Q: The target is a BlaI/MecI/CopY family transcriptional regulator from Pseudomonadota: MARKKSQQLTDTEQQIMQILWDKGEASVKDITEILSQEKATAYTTVQTMCKIIAEKGYADFRKEGRAFIYSPKITQSEARQGALKALLNRFFGGSPEILAQHLIKETDLDLQDLEALQDKIDAAKE

The starting binder is a nanobody, numbered sequentially along its chain: QVQLQESGGGLVQAGDSLRLSCTTSGSTFSSYFMGWFRQAPGEEREFGASITTSGRTVYADSVKGRFTISRDNAKNTVYLQMNSLKAEDTAVYYCAALYVKVTLLLSWTDYWGQGTQVTVSS

Predicted complex (target, then binder):
Amino acid sequence: MARKKSQQLTDTEQQIMQILWDKGEASVKDITEILSQEKATAYTTVQTMCKIIAEKGYADFRKEGRAFIYSPKITQSEARQGALKALLNRFFGGSPEILAQHLIKETDLDLQDLEALQDKIDAAKE
Amino acid sequence: QVQLQESGGGLVQAGDSLRLSCTTSGSTFSSYFMGWFRQAPGEEREFGASITTSGRTVYADSVKGRFTISRDNAKNTVYLQMNSLKAEDTAVYYCAALYVKVTLLLSWTDYWGQGTQVTVSS
Repeated sequence: MARKKSQQLTDTEQQIMQILWDKGEASVKDITEILSQEKATAYTTVQTMCKIIAEKGYADFRKEGRAFIYSPKITQSEARQGALKALLNRFFGGSPEILAQHLIKETDLDLQDLEALQDKIDAAKE
Repeated sequence: QVQLQESGGGLVQAGDSLRLSCTTSGSTFSSYFMGWFRQAPGEEREFGASITTSGRTVYADSVKGRFTISRDNAKNTVYLQMNSLKAEDTAVYYCAALYVKVTLLLSWTDYWGQGTQVTVSS
């Protein structure tokens, strides 16, 4: 696992993190049941993904009886800020204005999201 | 999957100009941000210039005003025009393609060429 530049989550790992942010915490069993509502997903697959998510620094866990209970280690806002900062530093020379303008044109970001992103970028520069 | 091939590197004199090209294959070129990076001996790879899908450009301070990135979507090609070259521009130049996906979190996939050597003699 590379440090900050390799900490991106896959689409399914992001879905798991959304479950954790929505519920506050969840067991591997609960996550599996939720994911399986859309697509059959094996418990062992979810267990592996949760382990990866924890190794990447997004979640912690505790053992409660026989269950592993995962919870977010960072907020959704902190995760978004980290990902944006990494992308800007890697490919845009730290220039957030051009990336923000591109994201407006190419995606469904709304003004509130863009203002929050710009505020976080400005804070990171200071 | 995208494959990238740089060309146009070589040995030139300080003050000369050189144009690098990078052709892509395998996917839709127009959907990618494109960039040029460079790595001098003993240094980490560093950002040089990038161009968005809509043609907006960003340059590192060290090359701003001397280098120009451009793209030709019909030819699936990105260019780096390098003018007023200096000895410190000596490096392996890498082409990169970047796909950005805005989801719950930002995600991206990047692809890199093999690199082309540019050597600027004094």

How does it sit?

A: Its CDR3 lies along the target's helices, from Q14 and W21 to R80 and L87, forming salt bridges with D11 and R90. Framework residues and the other loops gather around the target's F91, F92 and H102. All structures and outcomes here come from computation, with nothing measured in a lab.

Q: What does the binder swap V102G do?

A: Computed binding holds steady. This CDR3 valine touches the target's T107 and L109, while glycine makes no lasting contact, so that patch seems dispensable. The parent sequence stays.

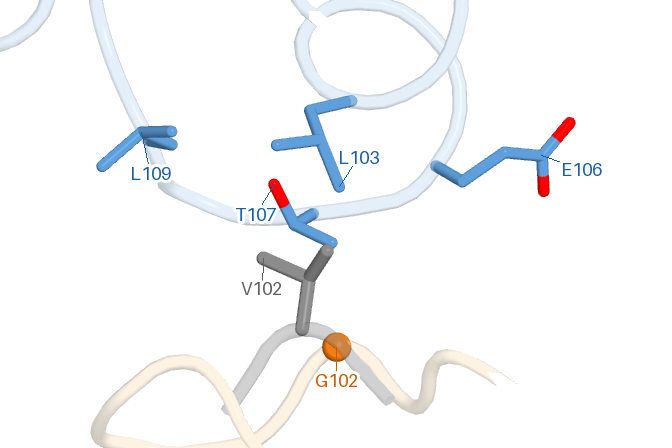
V102G near target T107 and L109, with the old side chain gray, the new one orange and target residues blue. Throughout, dashed lines are the polar contacts of just the one model drawn; the text goes by what most predictions agree on, which may be fewer bonds.

Q: And L98G, also in CDR3?

A: Computed binding goes down sharply. Leucine nestles among the target's L87, F91 and F92, and with glycine no reliable pose emerges. Removing the side chain probably hollows out a hydrophobic core.

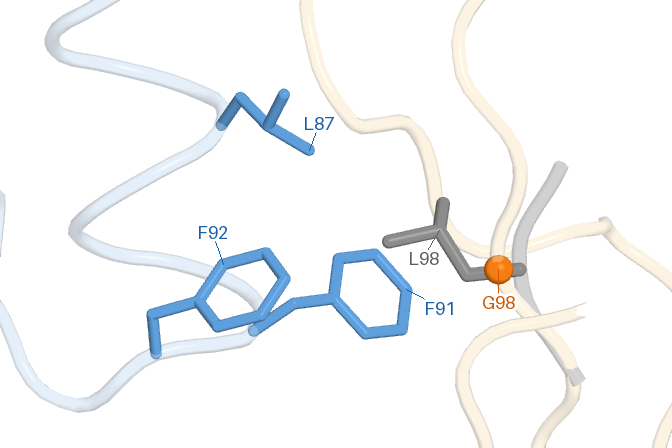
L98G laid onto the earlier pose, with target L87, F91 and F92.

Q: What about T53Y in CDR2?

A: It underperforms in silico. Threonine rests against the target's H102 and hydrogen-bonds to it. The mutant's placement is uncertain, perhaps because tyrosine is too bulky there.

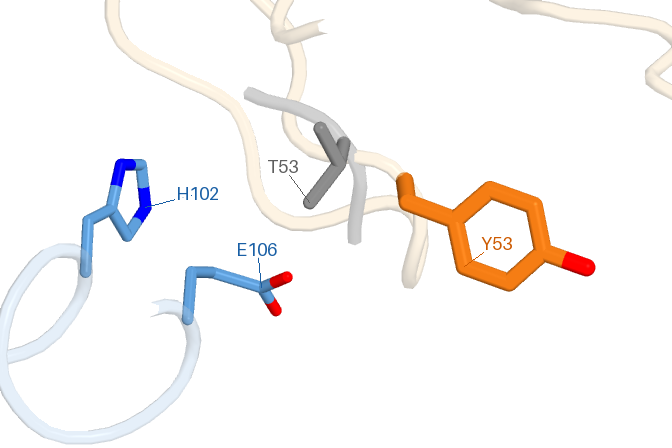
T53Y beside target H102 and E106.

Q: Next door, S54A?

A: Computed binding is about the same. Serine only grazes the target's K105, and alanine has no steady partner. Binder F33 also loses target L99, at no evident cost.

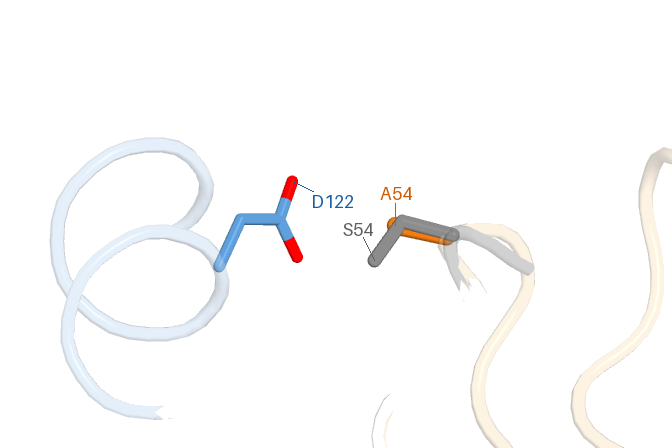
S54A with target D122, the old binder laid onto the new pose.

Q: How does L104P fare in CDR3?

A: It ties with the parent sequence in silico. Proline gives up contact with the target's Q18 but keeps the backbone hydrogen bond to R80, which may matter more. Binder W108 loses its backbone bond to target Q8.

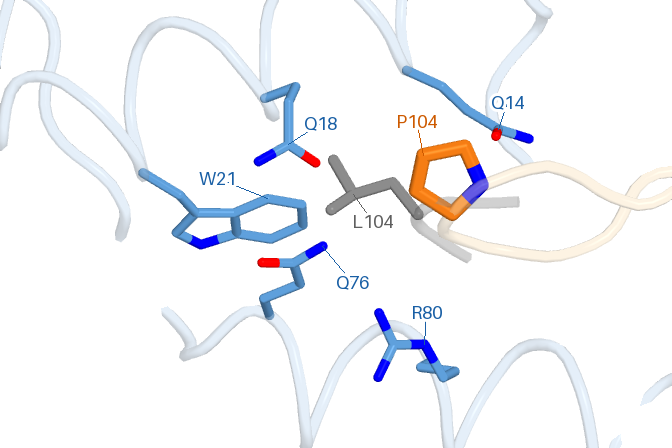
L104P near target Q18 and R80.

Q: What happens with S50K and L105I together?

A: The mutant underperforms badly in silico and has no dependable pose. In CDR2, S50 hydrogen-bonds to the backbone of target F91; in CDR3, L105 sits among target Q14, W21, A79 and R80. A long, charged lysine may fit poorly, but neither swap is isolated.

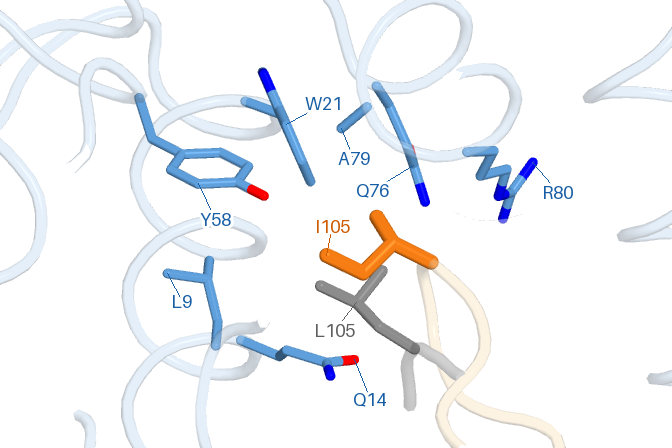
L105I among target Q14, W21, A79 and R80.

Q: And F33L with L106H?

A: Computed binding goes far down, leaving the pose unresolved. In CDR1, F33 contacts the target's F92, L99 and H102; in CDR3, L106 covers its A83, L84 and L87. Polar histidine may suit that greasy patch poorly, though either swap could be responsible.

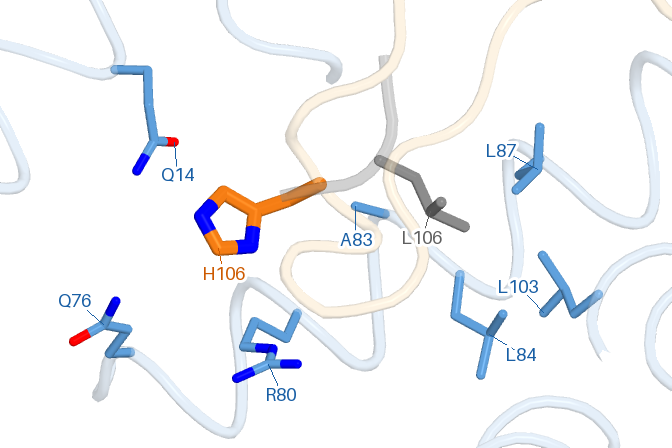
L106H facing target A83, L84 and L87.

Q: V100N with L106I?

A: This pair heavily underperforms in silico, with no trustworthy placement. Both original CDR3 residues touch the target's L87. Asparagine adds polarity and isoleucine moves a branch nearer the backbone; either might disturb the fit.

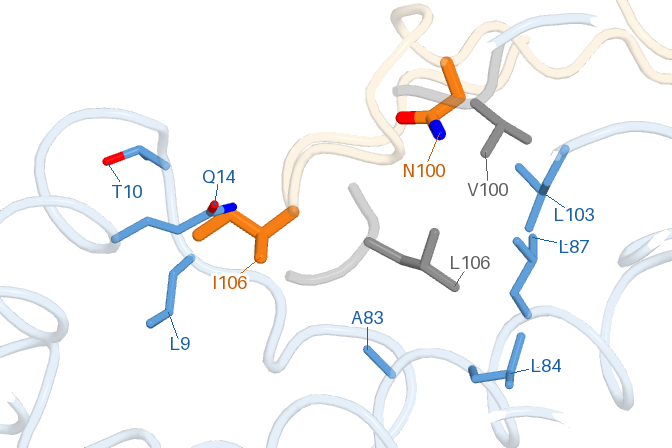
L106I and V100N laid onto the earlier pose, around target A83, L84 and L87.

Q: What does S107A do in CDR3?

A: Computed binding goes down, and the pose becomes doubtful. Serine merely brushes the target's Q8 and Q14, so those contacts hardly explain it. Its hydroxyl may support the loop or reach polar neighbors.

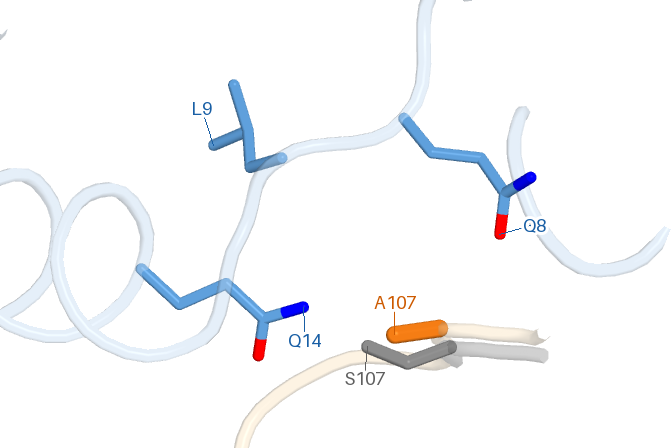
S107A near target Q8 and Q14.

Q: How about F33H?

A: It outperforms in silico and becomes the parent sequence. Histidine keeps the target's F92, gains F91, and leaves L99 and H102, while binder F37 loses target R90. A smaller ring may settle better beside the phenylalanines, though the contacts give no clear reason.

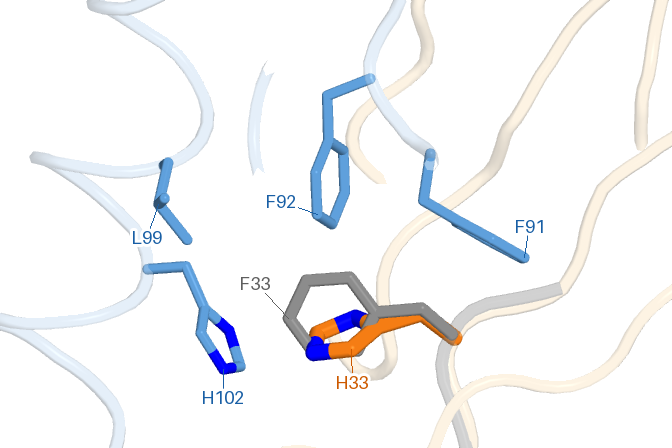
F33H with target F91, F92, L99 and H102.

Q: With H33 in place, what does L105V do?

A: Computed binding barely moves, so the swap is not kept. Valine preserves the backbone bond to target Q14 and contact with Q14 and A79, trading R80 for W21. A shorter hydrophobic side chain seems sufficient.

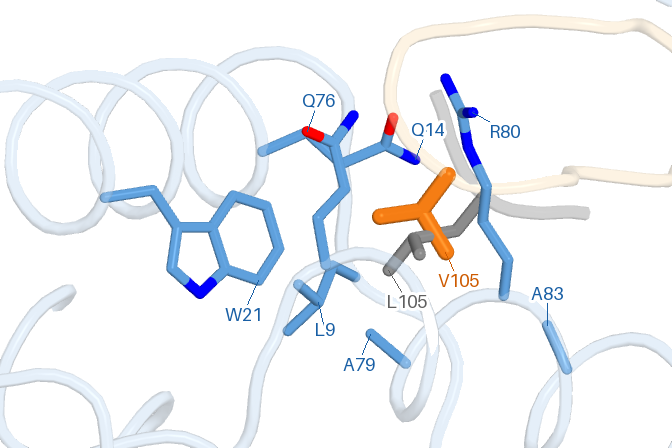
L105V among target Q14, W21, A79 and R80.

Q: And A96S with D110E, at opposite ends of CDR3?

A: The mutant comes out level in silico. Serine still touches the target's F91, and glutamate keeps the salt bridge to R90 while also lying against it. Binder H33 loses target F91, and binder S107 loses a hydrogen bond to target Q14 that is present in this parent.

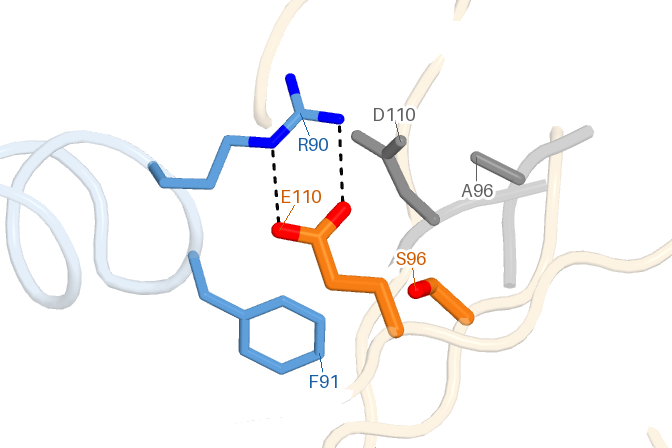
D110E and A96S beside target R90 and F91.

Q: What about S50K with L104T?

A: Computed binding goes down steeply, and no convincing pose remains. In the parent, S50 touches and hydrogen-bonds to target F91, while L104 meets target Q14, Q18 and R80. Lysine at 50 is common to this mutant and an earlier poor one, making it the likelier cause, without proof.

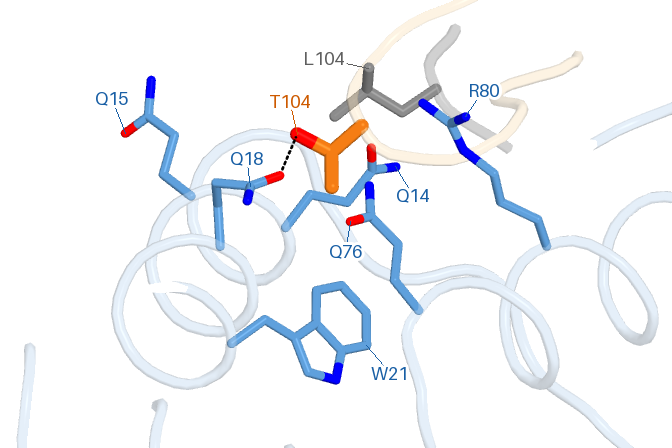
L104T near target Q14, Q18 and R80.

Q: How does V100F do?

A: It underperforms in silico. Phenylalanine reaches beyond the target's L87 to F92 and H102, but the pose shifts. Binder L104 loses its backbone bond to target R80, and binder L105 no longer lies against target Q14. New contacts, including binder F37 with target R90, apparently fail to compensate.

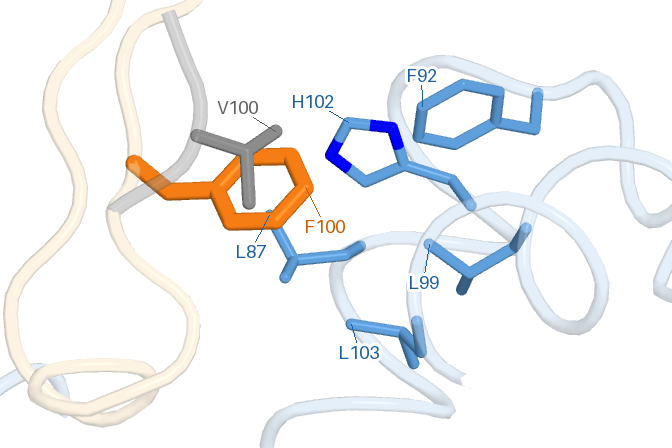
V100F with target L87, F92 and H102.

Q: And L104P on the H33 parent?

A: Computed binding is essentially unchanged. Proline again retains the backbone bond to target R80, while shedding Q14 and Q18. Binder S54 gains a hydrogen bond to target H102, with no net benefit.

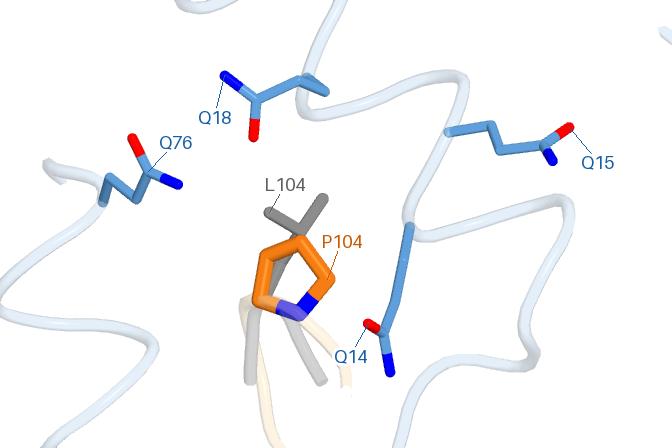
L104P near target Q14 and Q18.

Q: What does L98P do?

A: In silico it underperforms by a wide margin, without a credible pose. Like glycine, proline probably cannot fill the space among the target's L87, F91 and F92, and it may distort the backbone too.

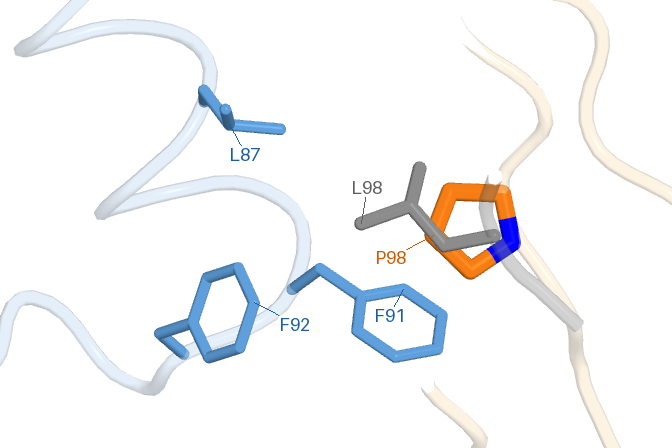
L98P laid onto the earlier pose, with target L87, F91 and F92.

Q: And L104V with L105V?

A: Computed binding goes up greatly, and both swaps enter the parent sequence. V104 keeps leucine's contacts, adding the target's W21 and a backbone bond to Q76. V105 also reaches W21, and both it and binder T103 gain backbone bonds to target R80. Shorter side chains may let the loop lie closer. Since L105V alone is neutral, the gain seems to need V104, by itself or in combination.

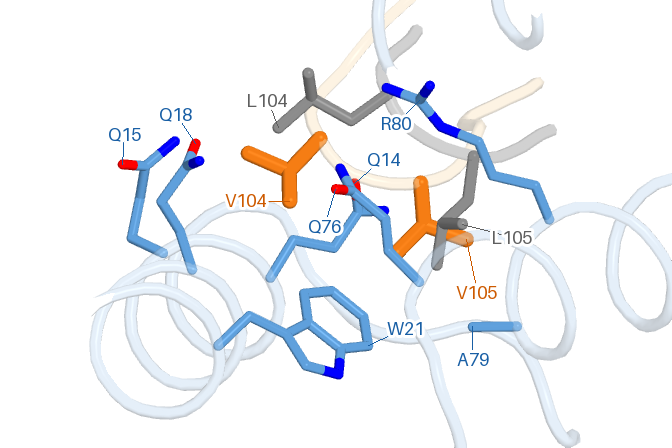
L105V and L104V among target Q14, Q18, W21, Q76 and R80.

Q: Which design is best overall?

A: The one carrying F33H, L104V and L105V far outperforms the start in silico, with a moderately confident predicted interface: QVQLQESGGGLVQAGDSLRLSCTTSGSTFSSYHMGWFRQAPGEEREFGASITTSGRTVYADSVKGRFTISRDNAKNTVYLQMNSLKAEDTAVYYCAALYVKVTVVLSWTDYWGQGTQVTVSS

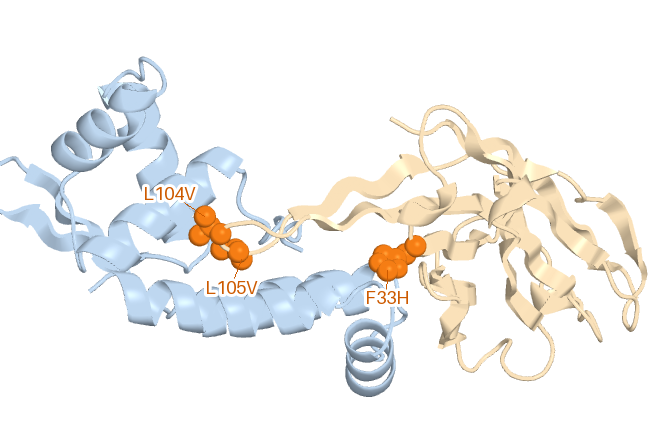
The final complex, target pale blue and binder pale orange, with side chains that differ from the start as orange spheres.

Q: What does this target want from a binder?

A: The predictions favor hydrophobic cover over the target's L87, F91 and F92, with leucine at binder position 98, a modest valine at 100 and histidine at 33. They also favor paired valines at binder 104 and 105, whose side chains meet target W21 while their backbone bonds to Q14, Q76 and R80.

The best design retains binder S107 near target Q14, an acid at 110 facing target R90, S50 by target F91, and L106 over target A83 and L84, though evidence for the last two comes only from paired swaps. Binder positions 54 and 102 look tolerant.

The predictions argue against glycine or proline at binder 98, large aromatics at 53 or 100, alanine at 107 and, less certainly, lysine at 50. Extra contacts do not seem worthwhile if they displace CDR3 from its backbone hydrogen bonds.